# Reshaping a nanobody against a Pedobacter response regulator

The surface this nanobody covers is made of two helical stretches and a short loop, with hydrophobic side chains lying among acidic ones. It belongs to a response regulator transcription factor from Pedobacter, and the sequence may represent just one domain.

Target: MKQITILEDDVDIREICTYLFSEEGYLVNGFCDITSFNKADTMPDIFLLDIMLPDGDGREVCNKLKSDPRYSKIPIVMMSAHKDRSSAMNGCPADDFIEKPFDIDNMLKRIAKLVA

Starting nanobody: QVKLEESGGGLVQAGRSLRLSCAASEHTLNSYGIGWFRQAPGKERESVAVINWRRGSISYADSVKGRFTISRDNAKKTLYLQMNSLKPEDTAVYYCAALMNRGGAYLSWGQGTQVTVSS

This is the structural model for those sequences.
């Protein structure tokens, strides 16, 4: 069973992602802020991280994960609003960047490619 | 446009049953899902029961498994939630929501119906 960790403060987006990936057979762990994400210390097959979080910048989370040998090989996908796309792509070594709002089929395909 | 309207809420004693209805103003069939959510005072909204329209799969929150049943009537464009063995902790505003993929993924929400379970 593949595992995905989702860090997203928007309740609707977190619910959508949780539903979609559960239907694809993932075990989903969702967090609304960096504090709860760090406390849980999950070891998923892939991370899906929002850039704008209530207690910090998701790009800093991405940088920390990629620099830590425990996590550095785990794929990271960043989610960003359209207005933040350019700065998102330059701010961290994520494996993919997905703009919100996202097409459902496109999102599922891109995540599946990285965990295959 | 998707328009969702809930009904059937009310005040009931613990152990009793209610059936919620969600009427759509247009056909809400899609491949991704429609379901019931609830929000208790001071808490974040949570999923209760969801049916995947394409696959026919149904998922329930652990706290309601065995007590709640989601169903639909396609001819009437109506989604139902049968709530049996109600507990005070089931007290919440219940919302119907559909997962849409039009210009991107989003949830279309109903206005909500209050369910209050007294001890």
């Amino acid at each position: 069973m593949k595992q995905i960790t989702i860090l997203e403060d928007d309740v609707d987006i977190r619910e959508i992602c949780t539903y979609l990936f559960s239907e694809e057979g993932y075990l989903v762990n969702g967090f609304c802020d960096i504090t709860s994400f760090n406390k849980a210390d999950t070891m998923p097959d892939i991370f899906l991280l929002d850039i704008m979080l209530p207690d910090g910048d998701g790009r800093e989370v991405c940088n920390k994960l990629k620099s830590d040998p425990r996590y550095s090989k785990i794929p990271i996908v960043m989610m960003s609003a359209h207005k933040d796309r350019s700065s998102a792509m330059n701010g961290c070594p994520a494996d993919d960047f997905i703009e919100k709002p996202f097409d459902i089929d496109n999102m599922l395909k891109r995540i599946a490619k990285l965990v295959a | 446009q998707v328009k969702l309207e809930e009904s059937g809420g009310g005040l009931v004693q613990a152990g009793r049953s209610l059936r919620l209805s969600c009427a759509a103003s247009e056909h809400t069939l899609n491949s991704y899902g429609i379901g019931w959510f609830r929000q208790a005072p001071g808490k974040e909204r949570e999923s209760v029961a969801v049916i995947n329209w394409r696959r026919g799969s149904i998922s329930y929150a652990d706290s309601v498994k065995g007590r709640f049943t989601i169903s639909r009537d396609n001819a009437k464009k109506t989604l139902y939630l049968q709530m049996n063995s109600l507990k005070p902790e089931d007290t919440a505003v219940y919302y119907c929501a559909a997962l849409m993929n039009r210009g991107g993924a989003y949830l279309s929400w109903g206005q909500g119906t209050q369910v209050t379970v007294s001890s």

Every structure and binding effect here is computed, and none is measured in a laboratory. Residues are numbered sequentially along each chain, without an antibody numbering scheme.

Each step makes three swaps in the current lead, initially the starting nanobody, and keeps them only if the prediction improves. Swaps always belong to the binder, mostly in its binding loops, CDR1 to CDR3. Because they come together, explanations of outcomes are inferences.

## Step 1

Should we prioritize Gly33 to Val, Arg55 to His and Leu99 to Ile?

No, predicted binding falls. In CDR3, Leu99 packs against target Ile16, Tyr19, Leu20 and Ile104, while Ile, branching nearer the backbone, reaches only the first two. His55 in CDR2 trades salt bridges to target Glu23 and Glu24 for one hydrogen bond, and Val33 in CDR1 finds no steady partner.

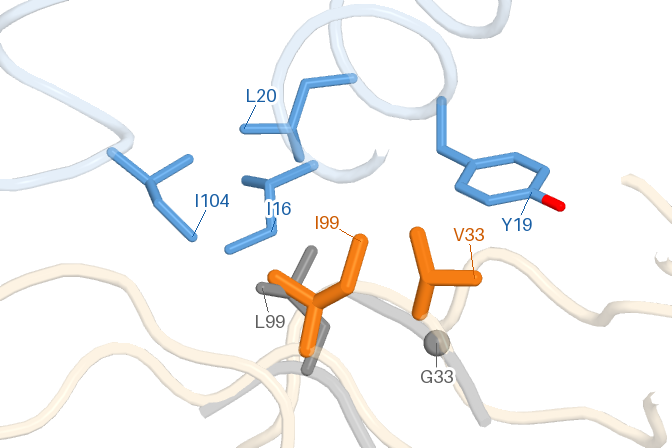
Leu99 to Ile and Gly33 to Val, with old side chains gray, new ones orange, and target Ile16, Tyr19, Leu20 and Ile104 blue. In every panel, a dashed line is a polar contact in that particular model; only those that persist from model to model count as bonds in the text.

## Step 2

Are Ile51 to Glu, Arg55 to His and Gly104 to Asp bad news?

Yes, predicted binding drops sharply, and no reliable complex emerges. Two acids enter CDR2 and CDR3 while the positive Arg55 leaves, plausibly a poor match for an acidic target.

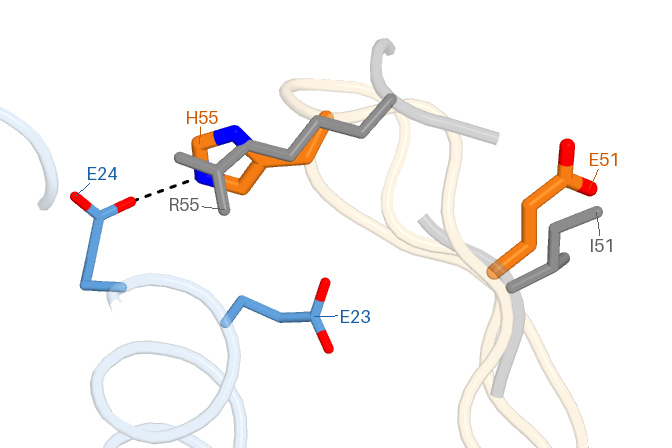
Arg55 to His and Ile51 to Glu, with target Glu23 and Glu24.

## Step 3

Which way does binding move with Tyr32 to Arg, Asn101 to Asp and Gly103 to Arg?

Predicted binding holds about level. Arg32 in CDR1 turns a hydrogen bond with target Asp105 into a salt bridge. Asp101 in CDR3 still packs on target Ile104 but loses its hydrogen bonds and faces the like charge of target Asp103. These effects may cancel, while Arg103 stays peripheral.

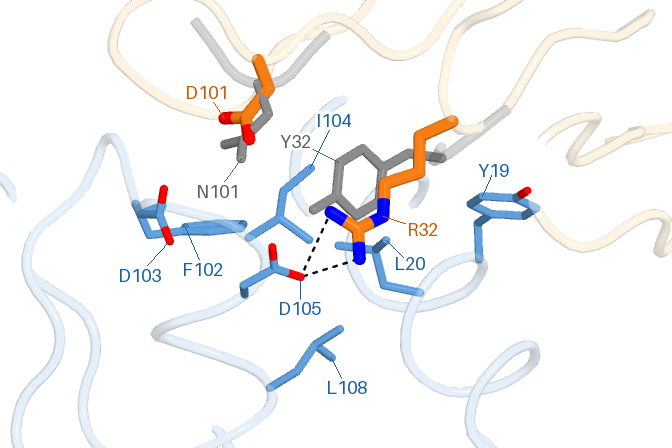
Tyr32 to Arg and Asn101 to Asp, with target Asp103, Ile104 and Asp105.

## Step 4

Do Ile51 to Tyr, Asn52 to Lys and Ser57 to Tyr deserve priority?

Not particularly, as predicted binding is about unchanged. In CDR2, Lys52 forms a salt bridge with target Glu23, perhaps offsetting the hydrogen bonds that Asn52 and Ser57 made to it. Position 51 still only grazes target Tyr19.

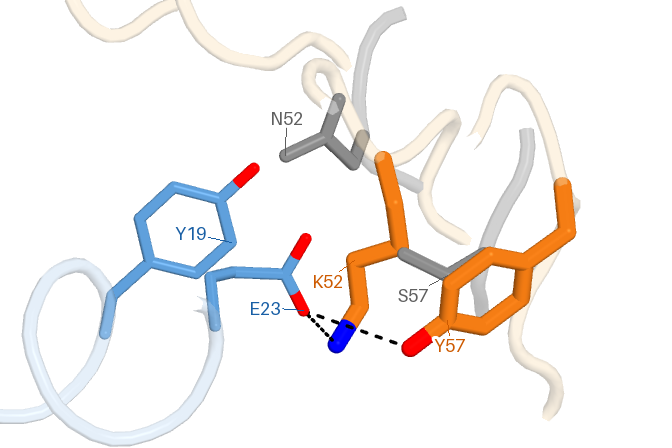
Asn52 to Lys and Ser57 to Tyr, with target Tyr19 and Glu23.

## Step 5

Is it bad news to swap Ser31 to Ala, Gly33 to Ala and Arg55 to Lys?

No, predicted binding improves, and this becomes the current lead. Ala33 packs against target Tyr19, which glycine only brushed, and binder Tyr32 gains target Leu20 while losing two hydrogen bonds. Ala31 makes no steady contact, and Lys55 loosens its hold on target Glu23 and Glu24. Added hydrophobic packing may outweigh the polar losses.

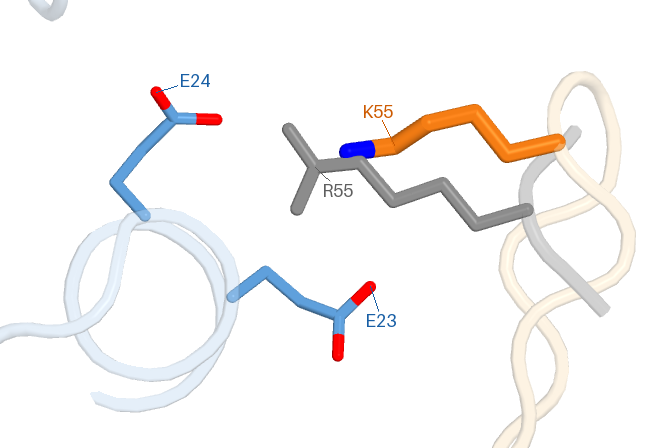
Arg55 to Lys, with target Glu23 and Glu24.

## Step 6

What direction does binding take with Val50 to Leu, Ile51 to His and Asn101 to Gly?

The prediction goes steeply downward. The two CDR2 positions meet target Tyr19 much as before. Gly101, however, gives up hydrogen bonds to target Asp103 and the Ile104 backbone, along with the Ile104 packing that Asp101 preserved, making it the likeliest cause.

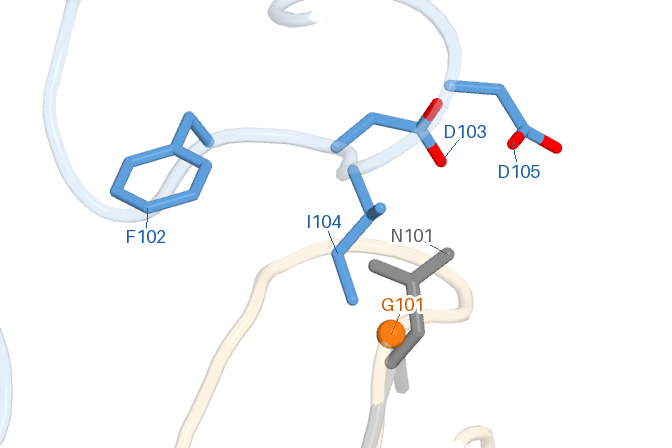
Asn101 to Gly, with target Asp103 and Ile104.

## Step 7

Should Tyr32 to Arg, Ala33 to Ile and Asn101 to Tyr be a priority?

No, predicted binding falls heavily, leaving no dependable pose. Arg32 was tolerated in step 3, so suspicion falls on the bulk of Ile33 beside target Tyr19, or of Tyr101 beside target Asp103 and Ile104.

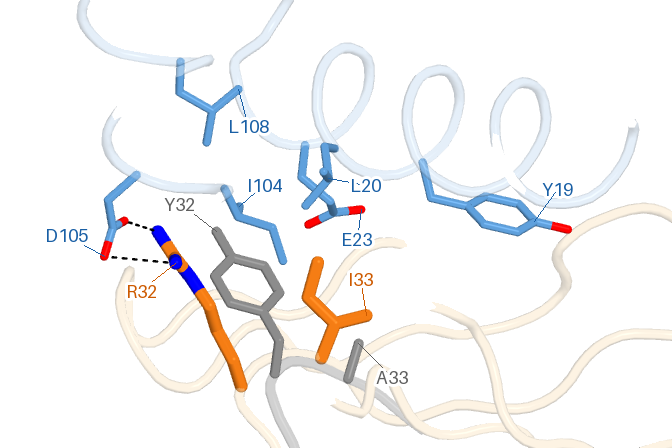
Tyr32 to Arg and Ala33 to Ile, with target Tyr19, Leu20 and Ile104.

## Step 8

Do Ala33 to Met, Met100 to Ile and Leu107 to Gly spell trouble?

Yes, predicted binding is far weaker, and the binder cannot be confidently placed. Gly107 removes the CDR3 side chain covering target Asp12 and Ile16, while Met33 may crowd target Tyr19. Met100 had little contact to lose.

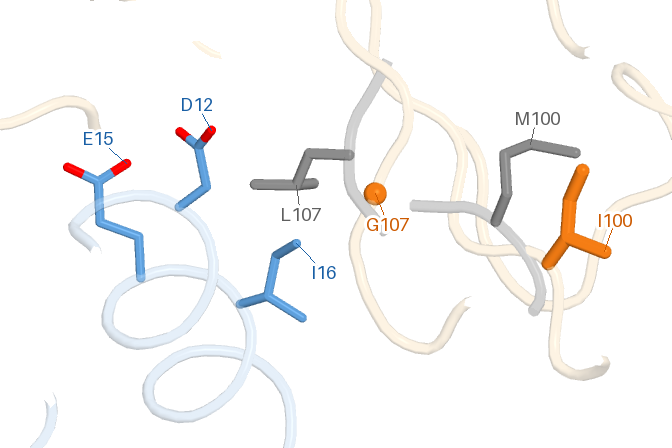
Leu107 to Gly and Met100 to Ile, with target Asp12, Glu15 and Ile16.

## Step 9

Where does binding go with Ser59 to Thr, Gly103 to Asn and Gly104 to Glu?

Far downward, in the prediction. Thr59 in CDR2 gains a hydrogen bond to target Glu23, Glu104 packs on target Pro101, and Asn103 skims target Asp103. These contacts do not explain the loss. CDR3 may need glycine's flexibility, or the added acid may be repelled.

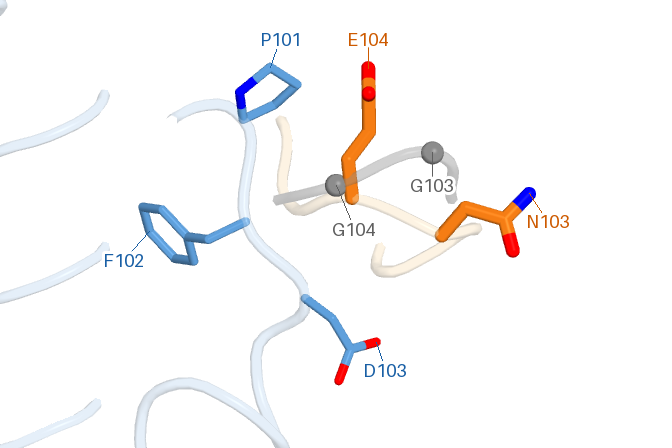
Gly104 to Glu and Gly103 to Asn, with target Pro101, Phe102 and Asp103.

## Step 10

Would you prioritize Tyr32 to His, Arg54 to Leu and Gly104 to Ala?

No, predicted binding declines. The smaller His32 keeps target Leu20 and Ile104 but loses Tyr19, and uncharged Leu54 forfeits a CDR2 salt bridge to target Asp105. Ala104 packs on target Pro101, apparently without compensating.

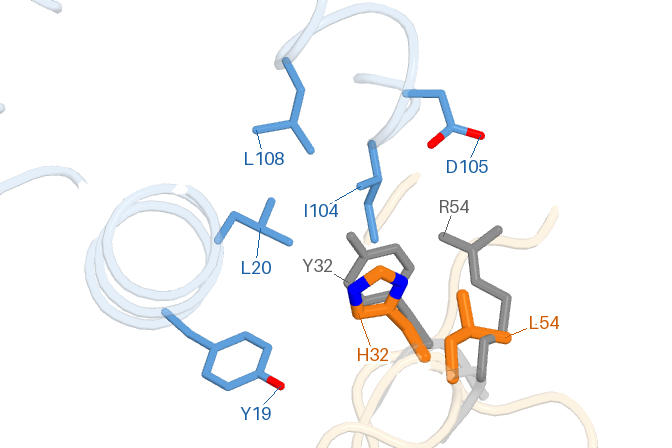
Tyr32 to His and Arg54 to Leu, with target Tyr19, Leu20, Ile104 and Asp105.

## Step 11

Are Ser57 to Asn, Ser59 to Arg and Ala105 to Trp unwelcome?

Yes, predicted binding weakens. Asn57 keeps the hydrogen bond to target Glu23, Arg59 adds a salt bridge there, and Trp105 extends CDR3's reach to target Ile13 and Pro101. Yet binder Leu99 loses target Tyr19 and Leu20, and binder Trp109 loses its hydrogen bond to target Asp12. The large ring may displace its neighbors.

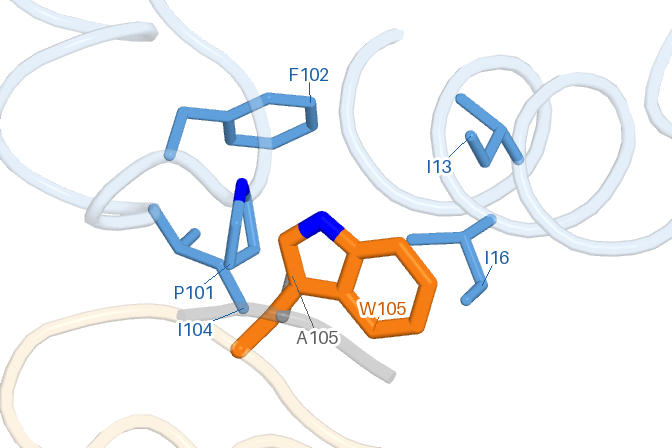
Ala105 to Trp, with target Ile13, Ile16, Pro101, Phe102 and Ile104.

## Step 12

How does binding shift with Ser59 to Gly, Tyr106 to Gln and Leu107 to Tyr?

Hardly at all, by prediction. Tyr107 keeps target Ile16 and exchanges Asp12 for Glu15, suggesting room for a ring. Positions 59 and 106 had only glancing contacts to begin with.

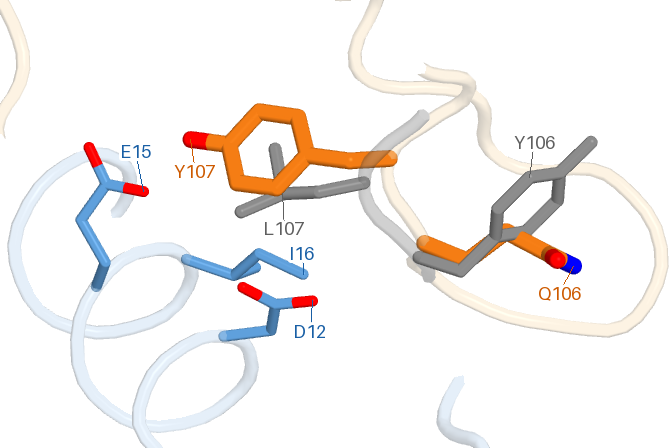
Leu107 to Tyr and Tyr106 to Gln, with target Asp12, Glu15 and Ile16.

## Step 13

Should Val50 to Leu, Ser59 to Thr and Gly104 to Arg move up the queue?

No, predicted binding falls. Leu50 retains target Tyr19, Thr59 hydrogen-bonds to target Glu23, and Arg104 packs on target Pro101. Binder Leu99 and Trp109, though, each lose a contact. Acidic, neutral and basic replacements for Gly104 have all accompanied losses, suggesting a backbone constraint beyond charge.

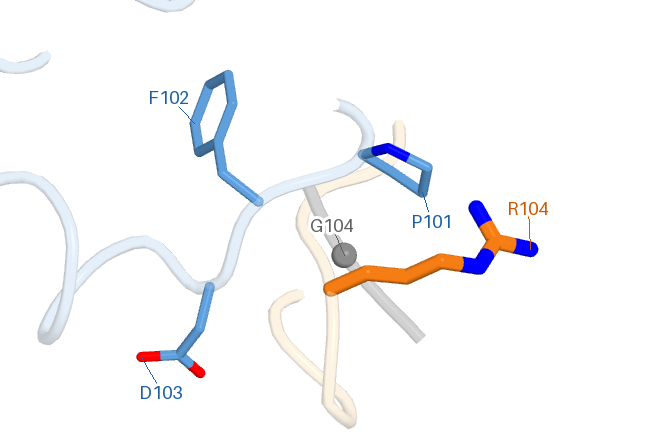
Gly104 to Arg, with target Pro101, Phe102 and Asp103.

## Step 14

Is the combination of Ala33 to Met, Asn101 to Ser and Tyr106 to Ser bad news?

Yes, the predicted loss is large. Met33 still packs on target Tyr19, and position 106 remains marginal. Ser101 seems too short to keep asparagine's hydrogen bonds and packing at target Asp103 and Ile104, echoing step 6.

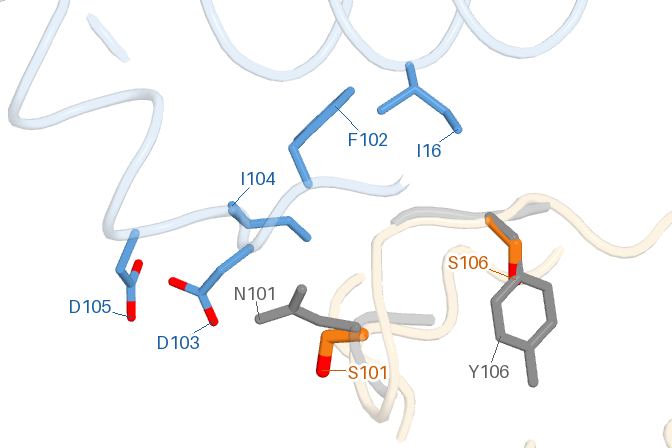
Asn101 to Ser and Tyr106 to Ser, with target Ile16, Asp103 and Ile104.

## Step 15

Which way do Asn52 to Arg, Ser57 to Thr and Leu107 to Pro push binding?

Strongly downward in the prediction, with no trustworthy complex. The CDR2 swaps alter two hydrogen-bond partners of target Glu23, although both positions tolerated change in step 4. Proline may distort CDR3 and uncover target Ile16.

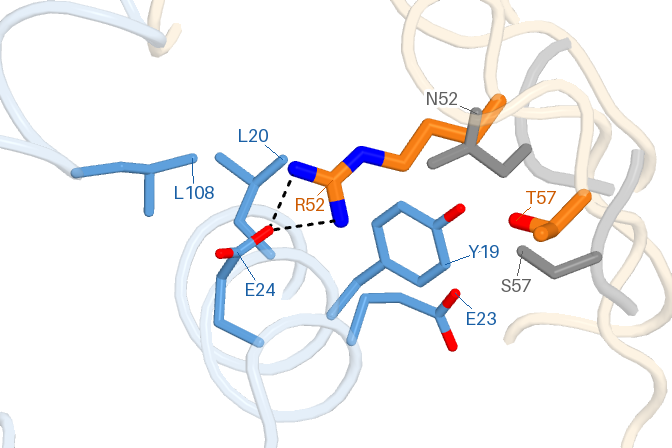
Asn52 to Arg and Ser57 to Thr, with target Tyr19, Glu23 and Glu24.

## Step 16

Do Tyr32 to Leu, Gly104 to Met and Leu107 to Asn merit priority?

No, predicted binding drops greatly, and no convincing pose remains. Leu32 removes the ring against target Tyr19, Leu20 and Ile104. Met104 may restrict CDR3, and polar Asn107 seems a poor partner for target Ile16.

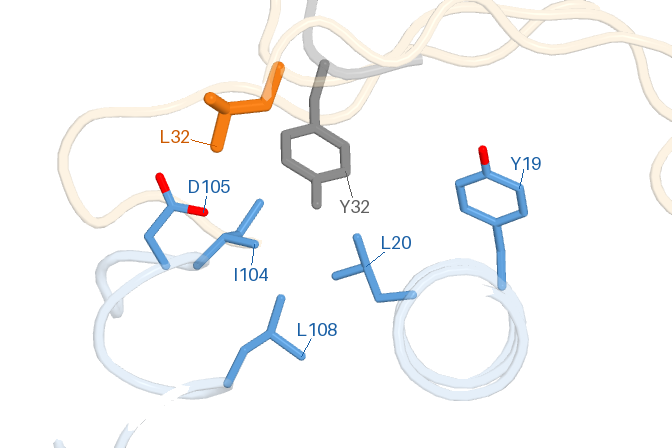
Tyr32 to Leu, with target Tyr19, Leu20 and Ile104.

## Step 17

Should we worry about Ile51 to Lys, Leu99 to Val and Asn101 to Gln?

Yes, predicted binding is much weaker. Gln101 preserves asparagine's contacts, and position 51 stays peripheral. The shorter Val99 loses nearly all packing against target Ile16, Tyr19, Leu20 and Ile104, pointing to leucine's reach, as in step 1.

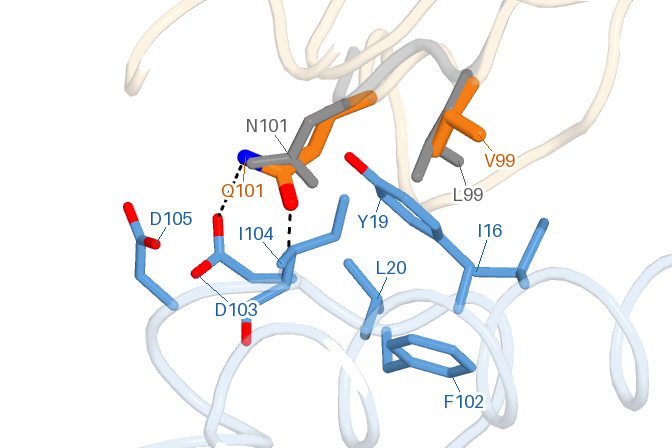
Asn101 to Gln and Leu99 to Val, with target Ile16, Tyr19, Leu20, Asp103 and Ile104.

## Step 18

In which direction does binding move with Leu29 to Ser, Trp53 to Leu and Leu107 to Phe?

Upward, by prediction, and this becomes the current lead. Phe107 keeps target Asp12 and Ile16 and adds Glu15, spanning what Leu and Tyr each covered in part, although binder Leu99 loses target Leu20. Positions 29 in CDR1 and 53 in CDR2 make no steady contact before or after, but could contribute indirectly.

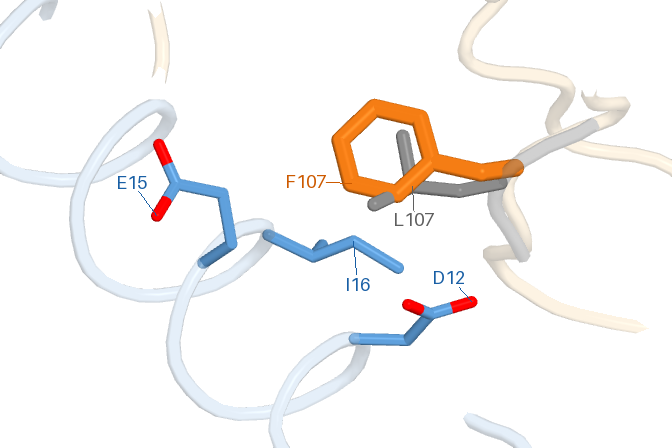
Leu107 to Phe, with target Asp12, Glu15 and Ile16.

## What this target wants

The best design carries the swaps from steps 5 and 18. It has a confidently modelled interface and is predicted to bind far better than the start.

Final nanobody: QVKLEESGGGLVQAGRSLRLSCAASEHTSNAYAIGWFRQAPGKERESVAVINLRKGSISYADSVKGRFTISRDNAKKTLYLQMNSLKPEDTAVYYCAALMNRGGAYFSWGQGTQVTVSS

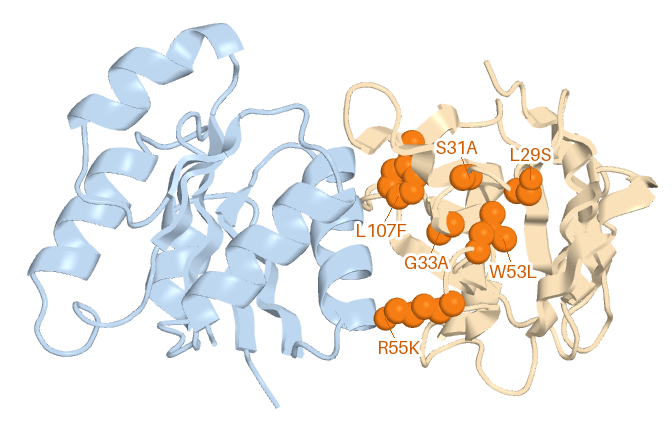
The final complex, with the target pale blue, the binder pale orange, and side chains that differ from the start as orange spheres.

The predictions favor close hydrophobic cover of target Ile16, Tyr19, Leu20 and Ile104. The binder supplies it with leucine at 99, rings at Tyr32 and Phe107, Val50, and small alanines at 33 and 105.

They also favor polar partners for the surrounding acids. Binder Asn101 bonds to target Asp103 and the Ile104 backbone, and Asn52 and Ser57 to target Glu23. Positive Arg54 and Lys55 pair with target Asp105 and Glu24, respectively. From the framework, Trp109 holds target Asp12, Phe37 and Ser47 meet Glu15, and Glu44 meets Val11 and Arg14.

The predictions argue against Ile or Val at binder position 99, Gly or Ser at 101, and Gly, Pro or Asn at 107. They also discourage bulk at 33 or 105 and replacing Gly104, even when the swap adds contacts.